User: Here is the target, a bacterial DUF86 domain-containing protein: MPRDYRVFIDDILDAITQISEYTSGYDIYAFAKDRKTMDAVIRNLEIIGEAAKHLPEEIRNLSPHIEWHKIVGLRNILIHEYFGINVEIIWDVIVNKLEPLKVACLTIMGQLNK

And the starting 64-residue minibinder: PPLPPSAVANIALFALLYGEPTDDQMRRVVEGAERGEPVDFSFLSPEYRAKAEALLARYRREAQ

How does it sit?

Reply: All structures and binding outcomes here are predictions from modelled interfaces, not measurements. The binder docks through its first helix. Its Pro5, Ser6 and Ala9 rest on target Glu81, while Asn10 hydrogen-bonds to the backbone of target loop residues Gly84 and Asn86. Binder Leu13 and Leu16 cover a hydrophobic patch around target Leu74 and Ile77, and Tyr18 hydrogen-bonds to target Asp92. Where the helix ends, the binder's backbone and Glu20 engage target Lys70.

User: Each trial swaps binder residues in the best design so far. Does binding survive Ser6→His and Leu17→Val intact?

Reply: Yes, it is predicted to improve, and both swaps carry forward. His6 keeps target Glu81 but loses Gly84. Val17 trades a backbone hydrogen bond to target Lys70 for packing against Ile89 and Val93, and binder Phe14 and Tyr18 also reach Ile89. This hydrophobic contact may outweigh lost packing at binder Pro5 and Leu13, though neither swap is isolated.

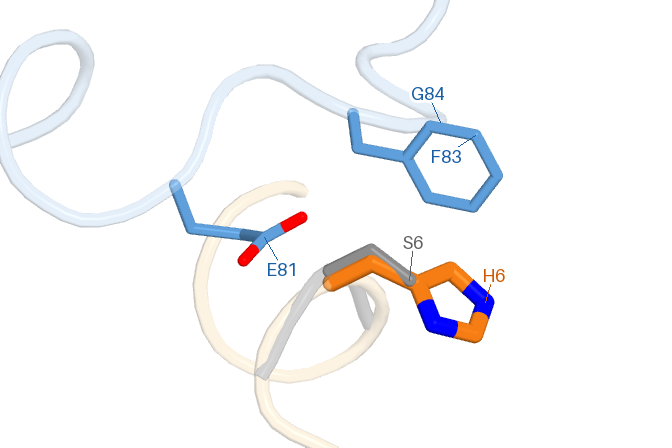
Ser6→His near Glu81, Phe83 and Gly84, with the old side chain gray, the new orange and target residues blue. Dashes in these pictures mark polar contacts in a single prediction; a bond that most other predictions lack is treated as absent in the text.

User: Would Pro5→Asn, Ala9→Val and Asn10→Leu strengthen the grip?

Reply: No, the predicted grip weakens sharply, leaving no reliable pose. Pro5 and Ala9 lie by target Glu81, but the likelier loss is Asn10, since leucine's side chain cannot hydrogen-bond to the target loop.

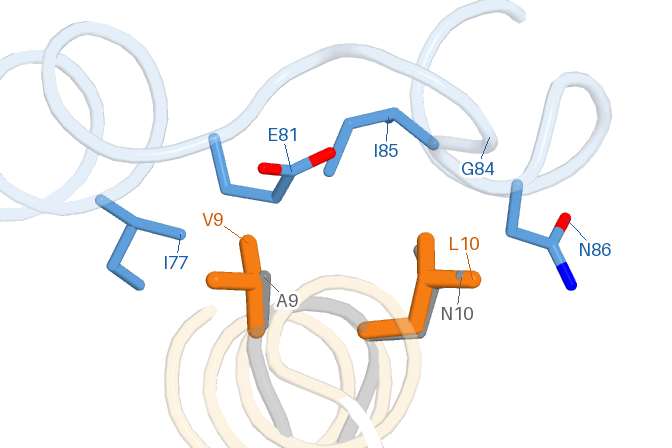
Asn10→Leu and Ala9→Val, overlaid on the earlier pose, near target Glu81, Gly84 and Asn86.

User: Which way do His6→Ile, Asn10→Tyr and Leu13→Trp shift affinity?

Reply: Steeply downward in the prediction, with docking uncertain. Large rings replace the loop-binding amide and the leucine against target Ile89, possibly crowding both sites. The histidine beside target Glu81 goes too.

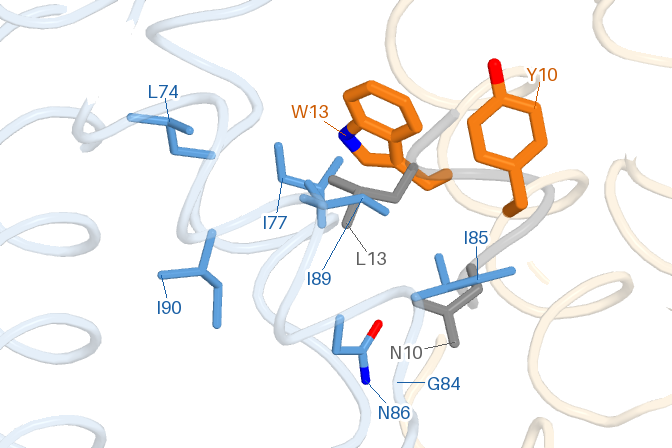
Asn10→Tyr and Leu13→Trp near target Leu74, Asn86 and Ile89.

User: Claim: the Asn10→Lys, Leu13→Ala, Tyr18→Arg variant and the best design so far bind about equally. True or false?

Reply: False; it is predicted to bind far worse and finds no dependable placement. Arginine could in principle pair with target Asp92, but alanine offers Ile89 little surface, and lysine lacks the amide that holds the target loop.

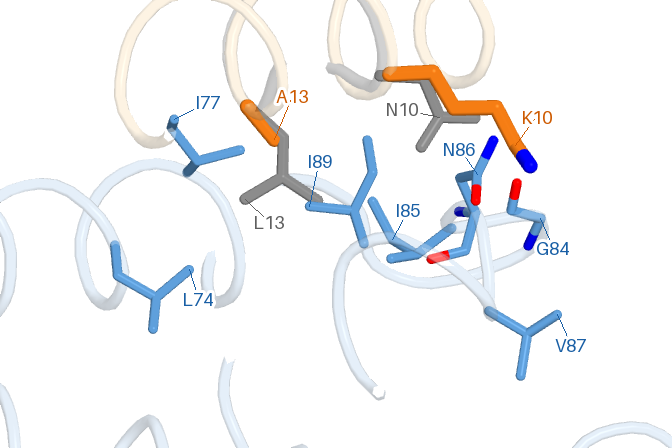
Asn10→Lys and Leu13→Ala, overlaid on the earlier pose, near target Gly84, Asn86 and Ile89.

User: Do Ala9→Asn, Leu13→Phe and Phe14→Leu strengthen or weaken binding?

Reply: They are predicted to weaken it greatly, with no trustworthy pose despite keeping Asn10. Leu13 and Phe14 both touch target Ile89, so exchanging their shapes may spoil that fit; asparagine may also crowd target Glu81.

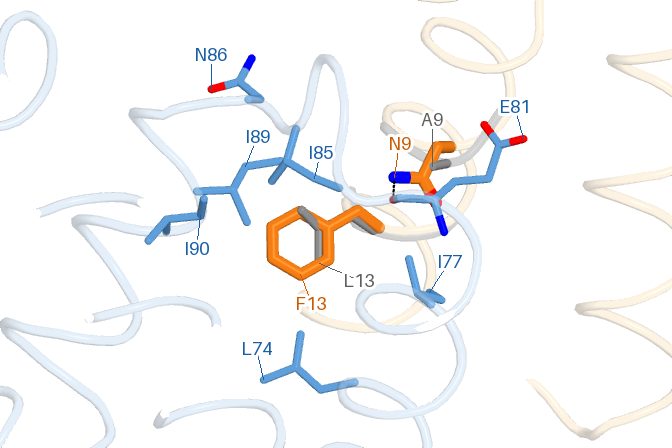
Leu13→Phe and Ala9→Asn near target Leu74, Glu81 and Ile89.

User: Does binding survive Leu16→Phe and Glu20→Met?

Reply: No, predicted binding falls sharply and the pose becomes uncertain. Leu16 lies against target Lys70, Gly73, Leu74 and Ile77, where a ring may not fit. Methionine cannot keep Glu20's salt bridge to Lys70.

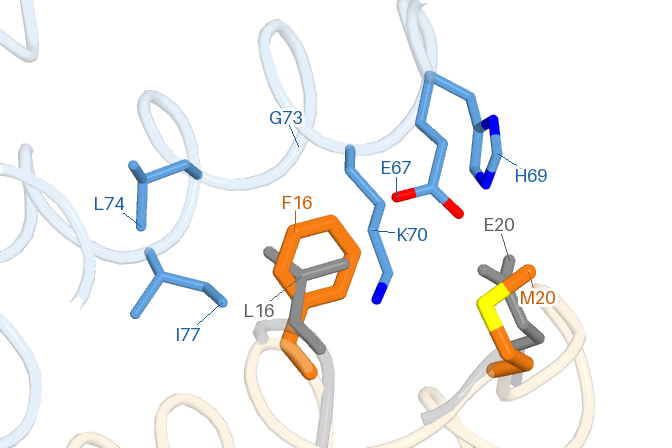
Leu16→Phe and Glu20→Met near target Lys70, Gly73 and Ile77.

User: Would Leu16→Trp and Gly19→Trp tighten the grip?

Reply: No, the modelled grip is far weaker, without a credible docking. Both original residues hydrogen-bond to target Lys70 through their backbones, a close approach that bulky indoles could obstruct.

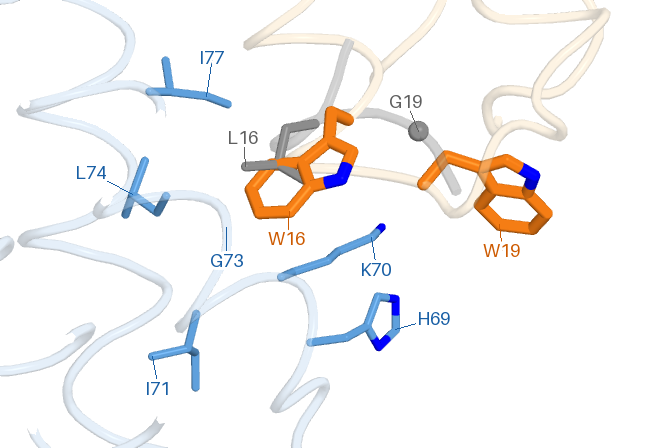
Leu16→Trp and Gly19→Trp near target Lys70, Gly73 and Leu74.

User: Predict the direction for Gly19→Asp alone.

Reply: Downward; affinity likely drops a long way, and no firm pose emerges. An acid near target Lys70 sounds attractive, but Gly19 binds it through the backbone. The turn out of the helix may need a conformation that glycine adopts most easily.

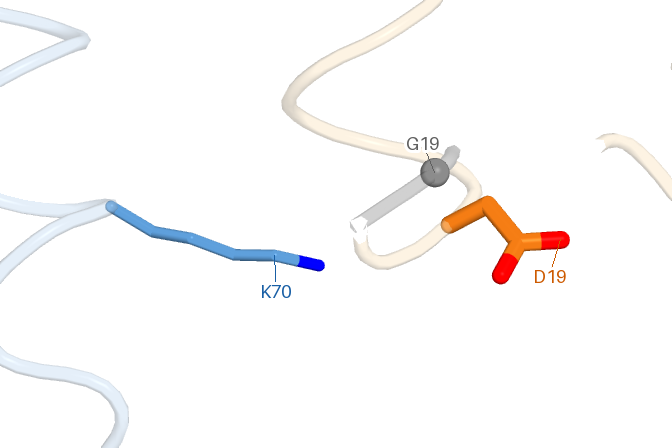
Gly19→Asp near target Lys70.

User: Claim: Asn10→Ala with Leu13→Phe leaves binding about equal. True or false?

Reply: False; predicted binding is much worse, with placement unresolved. Alanine cannot make the hydrogen bonds to target Gly84 and Asn86, and phenylalanine may suit the space beside Ile89 poorly.

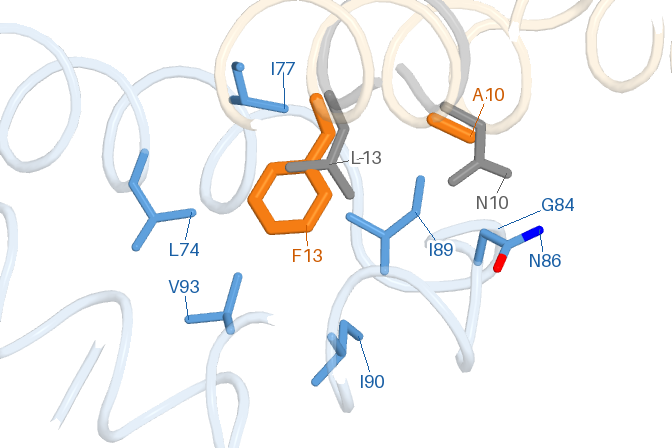
Leu13→Phe and Asn10→Ala near target Gly84, Asn86 and Ile89.

User: Do Phe14→Met, Leu16→Met and Tyr18→Val strengthen or weaken binding?

Reply: They are predicted to weaken it severely, leaving no convincing pose. Flexible methionines replace residues touching target Ile89 and Ile77, and valine lacks the hydroxyl that bonds to Asp92. Any could contribute.

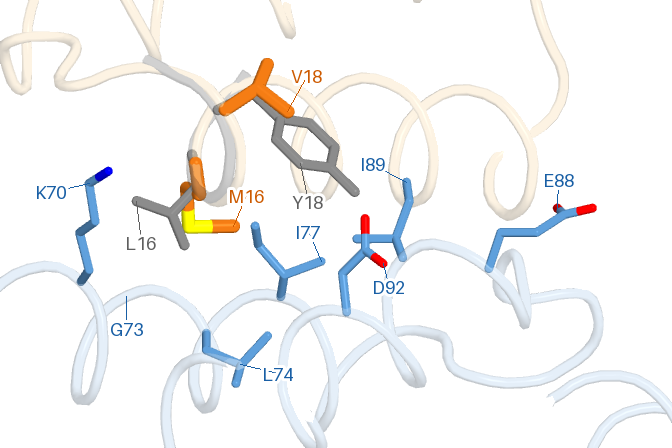
Leu16→Met and Tyr18→Val, overlaid on the earlier pose, near target Ile77, Ile89 and Asp92.

User: Does binding survive Ala9→Ser, Leu13→Met and Glu20→Lys?

Reply: No, it weakens greatly in the model, although the binder still docks. Met13 spreads across target Leu74, Ile85, Ile89 and Ile90, but Ser9 only grazes Glu81. Lys20 replaces the salt bridge with a like charge near target Lys70, plausibly part of the cost.

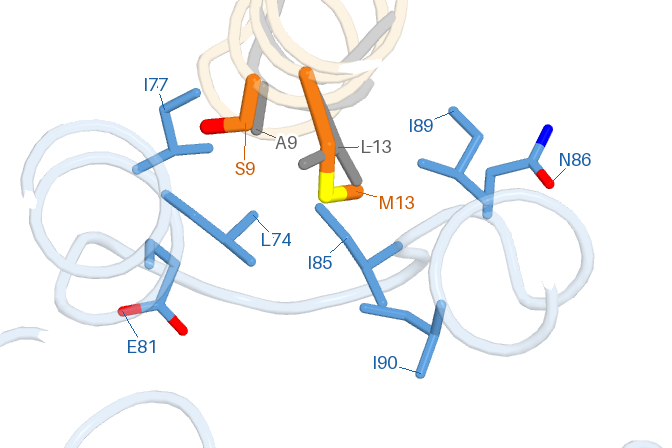
Leu13→Met and Ala9→Ser near target Leu74, Glu81 and Ile89.

User: Would Asn10→Trp alone strengthen the grip?

Reply: No, the predicted grip is far weaker and the pose unreliable. With small, large and charged replacements all appearing in much poorer variants, the compact amide's bonds to target Gly84 and Asn86 look important.

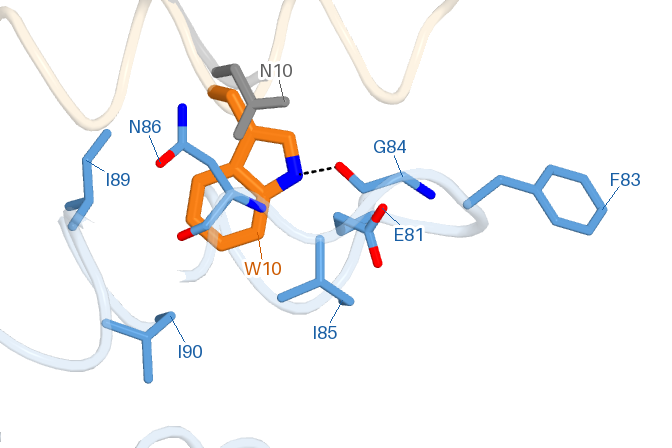
Asn10→Trp near target Gly84, Ile85 and Asn86.

User: Which way does Leu55→Met shift affinity?

Reply: Upward; affinity likely rises, and Met55 carries forward. Neither side chain at this third-helix position keeps contact with the target, so the contacts do not explain the gain.

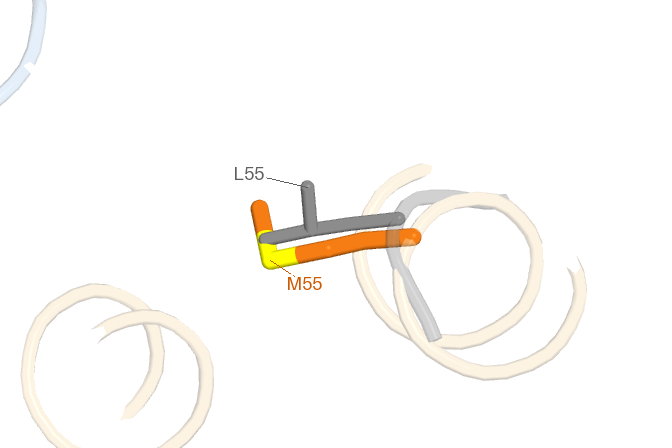
Leu55→Met, with no target residue close enough to draw.

User: Claim: Ala9→Leu, Leu13→His and Glu20→Asp leave binding about equal. True or false?

Reply: False; the variant is predicted to bind far worse, with no secure docking. Histidine brings polarity to where Leu13 meets target Ile85 and Ile89, and leucine may overfill Ala9's spot near Glu81. Aspartate shortens the acid that reaches target Lys70, but its share is unclear.

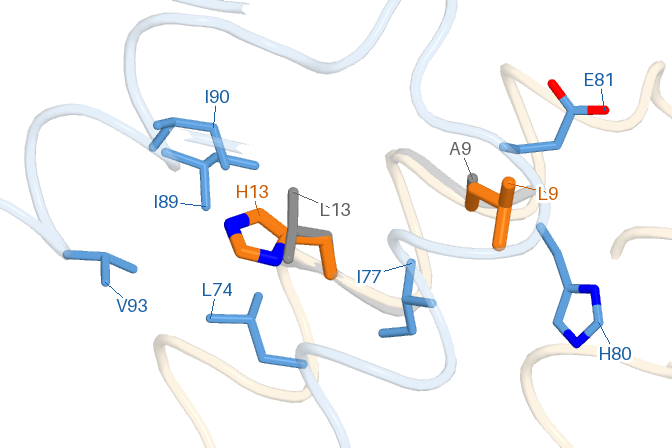
Leu13→His and Ala9→Leu, overlaid on the earlier pose, near target Leu74, Glu81 and Ile89.

User: Does Val17→Ile strengthen or weaken binding?

Reply: It is predicted to weaken it. Isoleucine keeps target Ile89 and the backbone bond to Lys70, which Val17 makes in the current model, but loses Val93. The smaller valine apparently fits better.

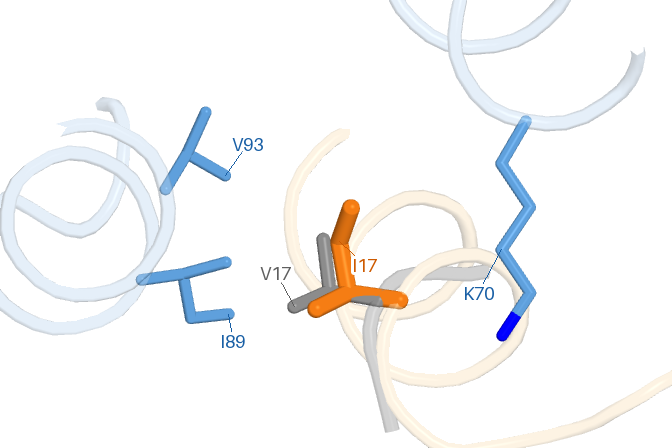
Val17→Ile near target Lys70, Ile89 and Val93.

User: Does binding survive Tyr18→Val alone?

Reply: No, computed binding drops steeply and the pose is doubtful. Tyrosine lies against target Ile89 and hydrogen-bonds to Asp92; valine is nonpolar and probably too short for either job.

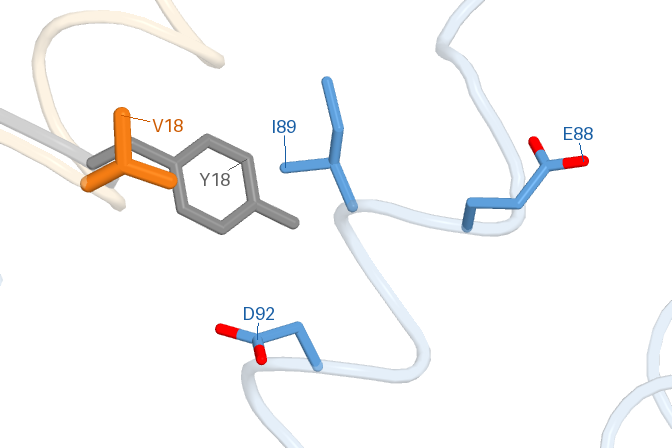
Tyr18→Val near target Glu88, Ile89 and Asp92.

User: Would His6→Leu and Glu20→Ile strengthen the grip?

Reply: No, the predicted grip weakens greatly. Leu6 nestles against target Tyr82 through Ile85, a loop histidine only brushes, but Ile20 gives up the Lys70 salt bridge and gains nothing lasting. More packing evidently need not mean a better design.

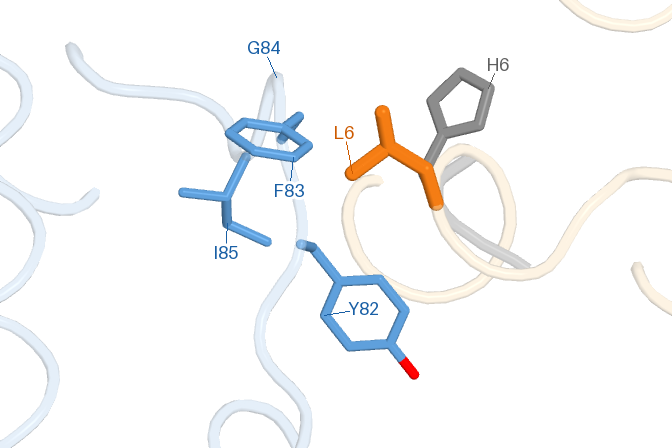
His6→Leu near target Tyr82, Phe83, Gly84 and Ile85.

User: Predict the direction for Ile11→Val, Leu16→Val and Glu20→Asp.

Reply: Upward; affinity likely rises, and all three carry forward. Position 11 stays off the interface. Val16 keeps target Lys70 and Ile77 but releases Gly73 and Leu74, while Asp20 loses the salt bridge and remains near like-charged target Glu67. However, binder Pro21 gains a backbone hydrogen bond to target His69, and Met26 settles against His69 and Lys70. Shorter side chains may let this region approach, though no single swap can be credited.

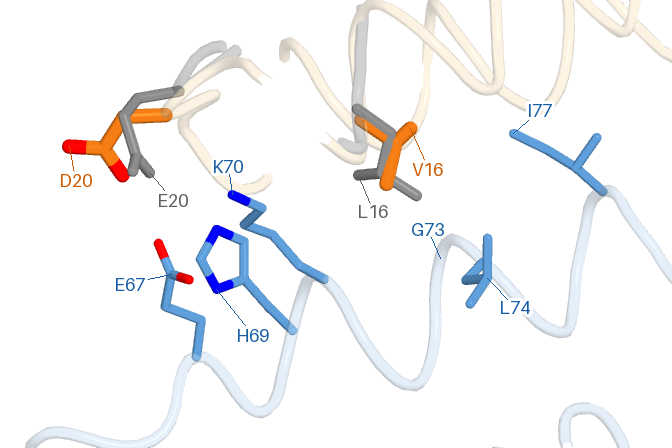
Leu16→Val and Glu20→Asp near target Glu67, His69, Lys70 and Ile77.

User: Claim: Phe14→Lys, Val16→Leu and Leu56→Tyr leave binding about equal. True or false?

Reply: False; predicted binding is worse. Lys14 touches target Ile89, Leu16 regains Gly73 and Leu74, and Tyr56 stays off the interface. Yet binder Pro21 and Met26 lose target His69, and Val17 loses its bond to Lys70. That fits the idea that a smaller residue 16 helps, without proving it.

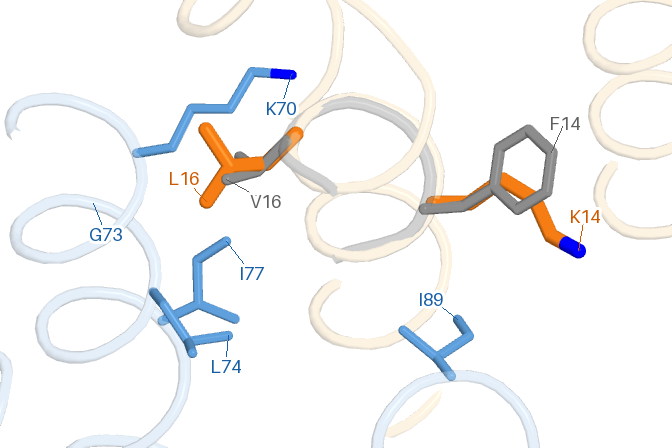
Val16→Leu and Phe14→Lys near target Lys70, Leu74 and Ile89.

User: Which design comes out best overall?

Reply: The one carrying Ser6→His, Ile11→Val, Leu16→Val, Leu17→Val, Glu20→Asp and Leu55→Met: PPLPPHAVANVALFAVVYGDPTDDQMRRVVEGAERGEPVDFSFLSPEYRAKAEAMLARYRREAQ

It is predicted to bind far better than the start, with a confidently modelled interface. Its second helix also participates, with Met26, Val30, Ala33 and Glu34 meeting target His69, Asn76, Tyr82 and His80, respectively.

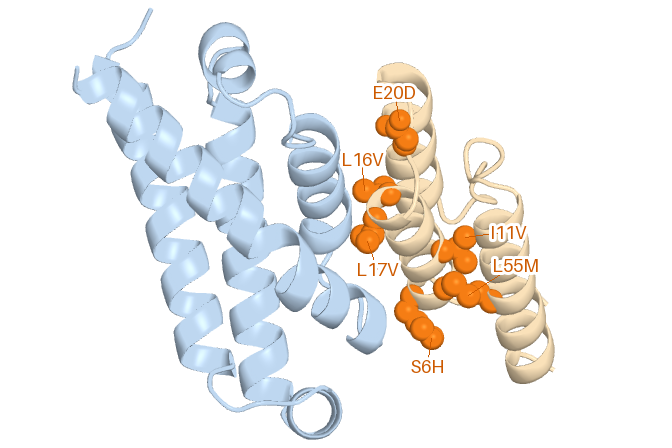
The final complex, target pale blue and binder pale orange, with side chains that differ from the start as orange spheres.

User: So what does this target want?

Reply: The predictions favor hydrogen bonds flanking modest hydrophobic side chains. On the binder, keep Asn10 for the target's Gly84–Asn86 loop, Tyr18 for its Asp92, and Gly19 in the turn by its Lys70. Between them, the favored set is Leu13 against target Ile77, Leu78, Ile85 and Ile89, Val16 against Lys70 and Ile77, and Val17 against Ile89 and Val93. Small Ala9 and an acid at 20 also feature in every improved design, though the salt bridge appears dispensable.

Avoid replacing binder Asn10, Tyr18 or Gly19, or enlarging Val17, since single swaps there each weaken predicted binding. Rings at 13 or 16 and nonacidic residues at 20 also look unfavorable, but that evidence comes only from combined swaps.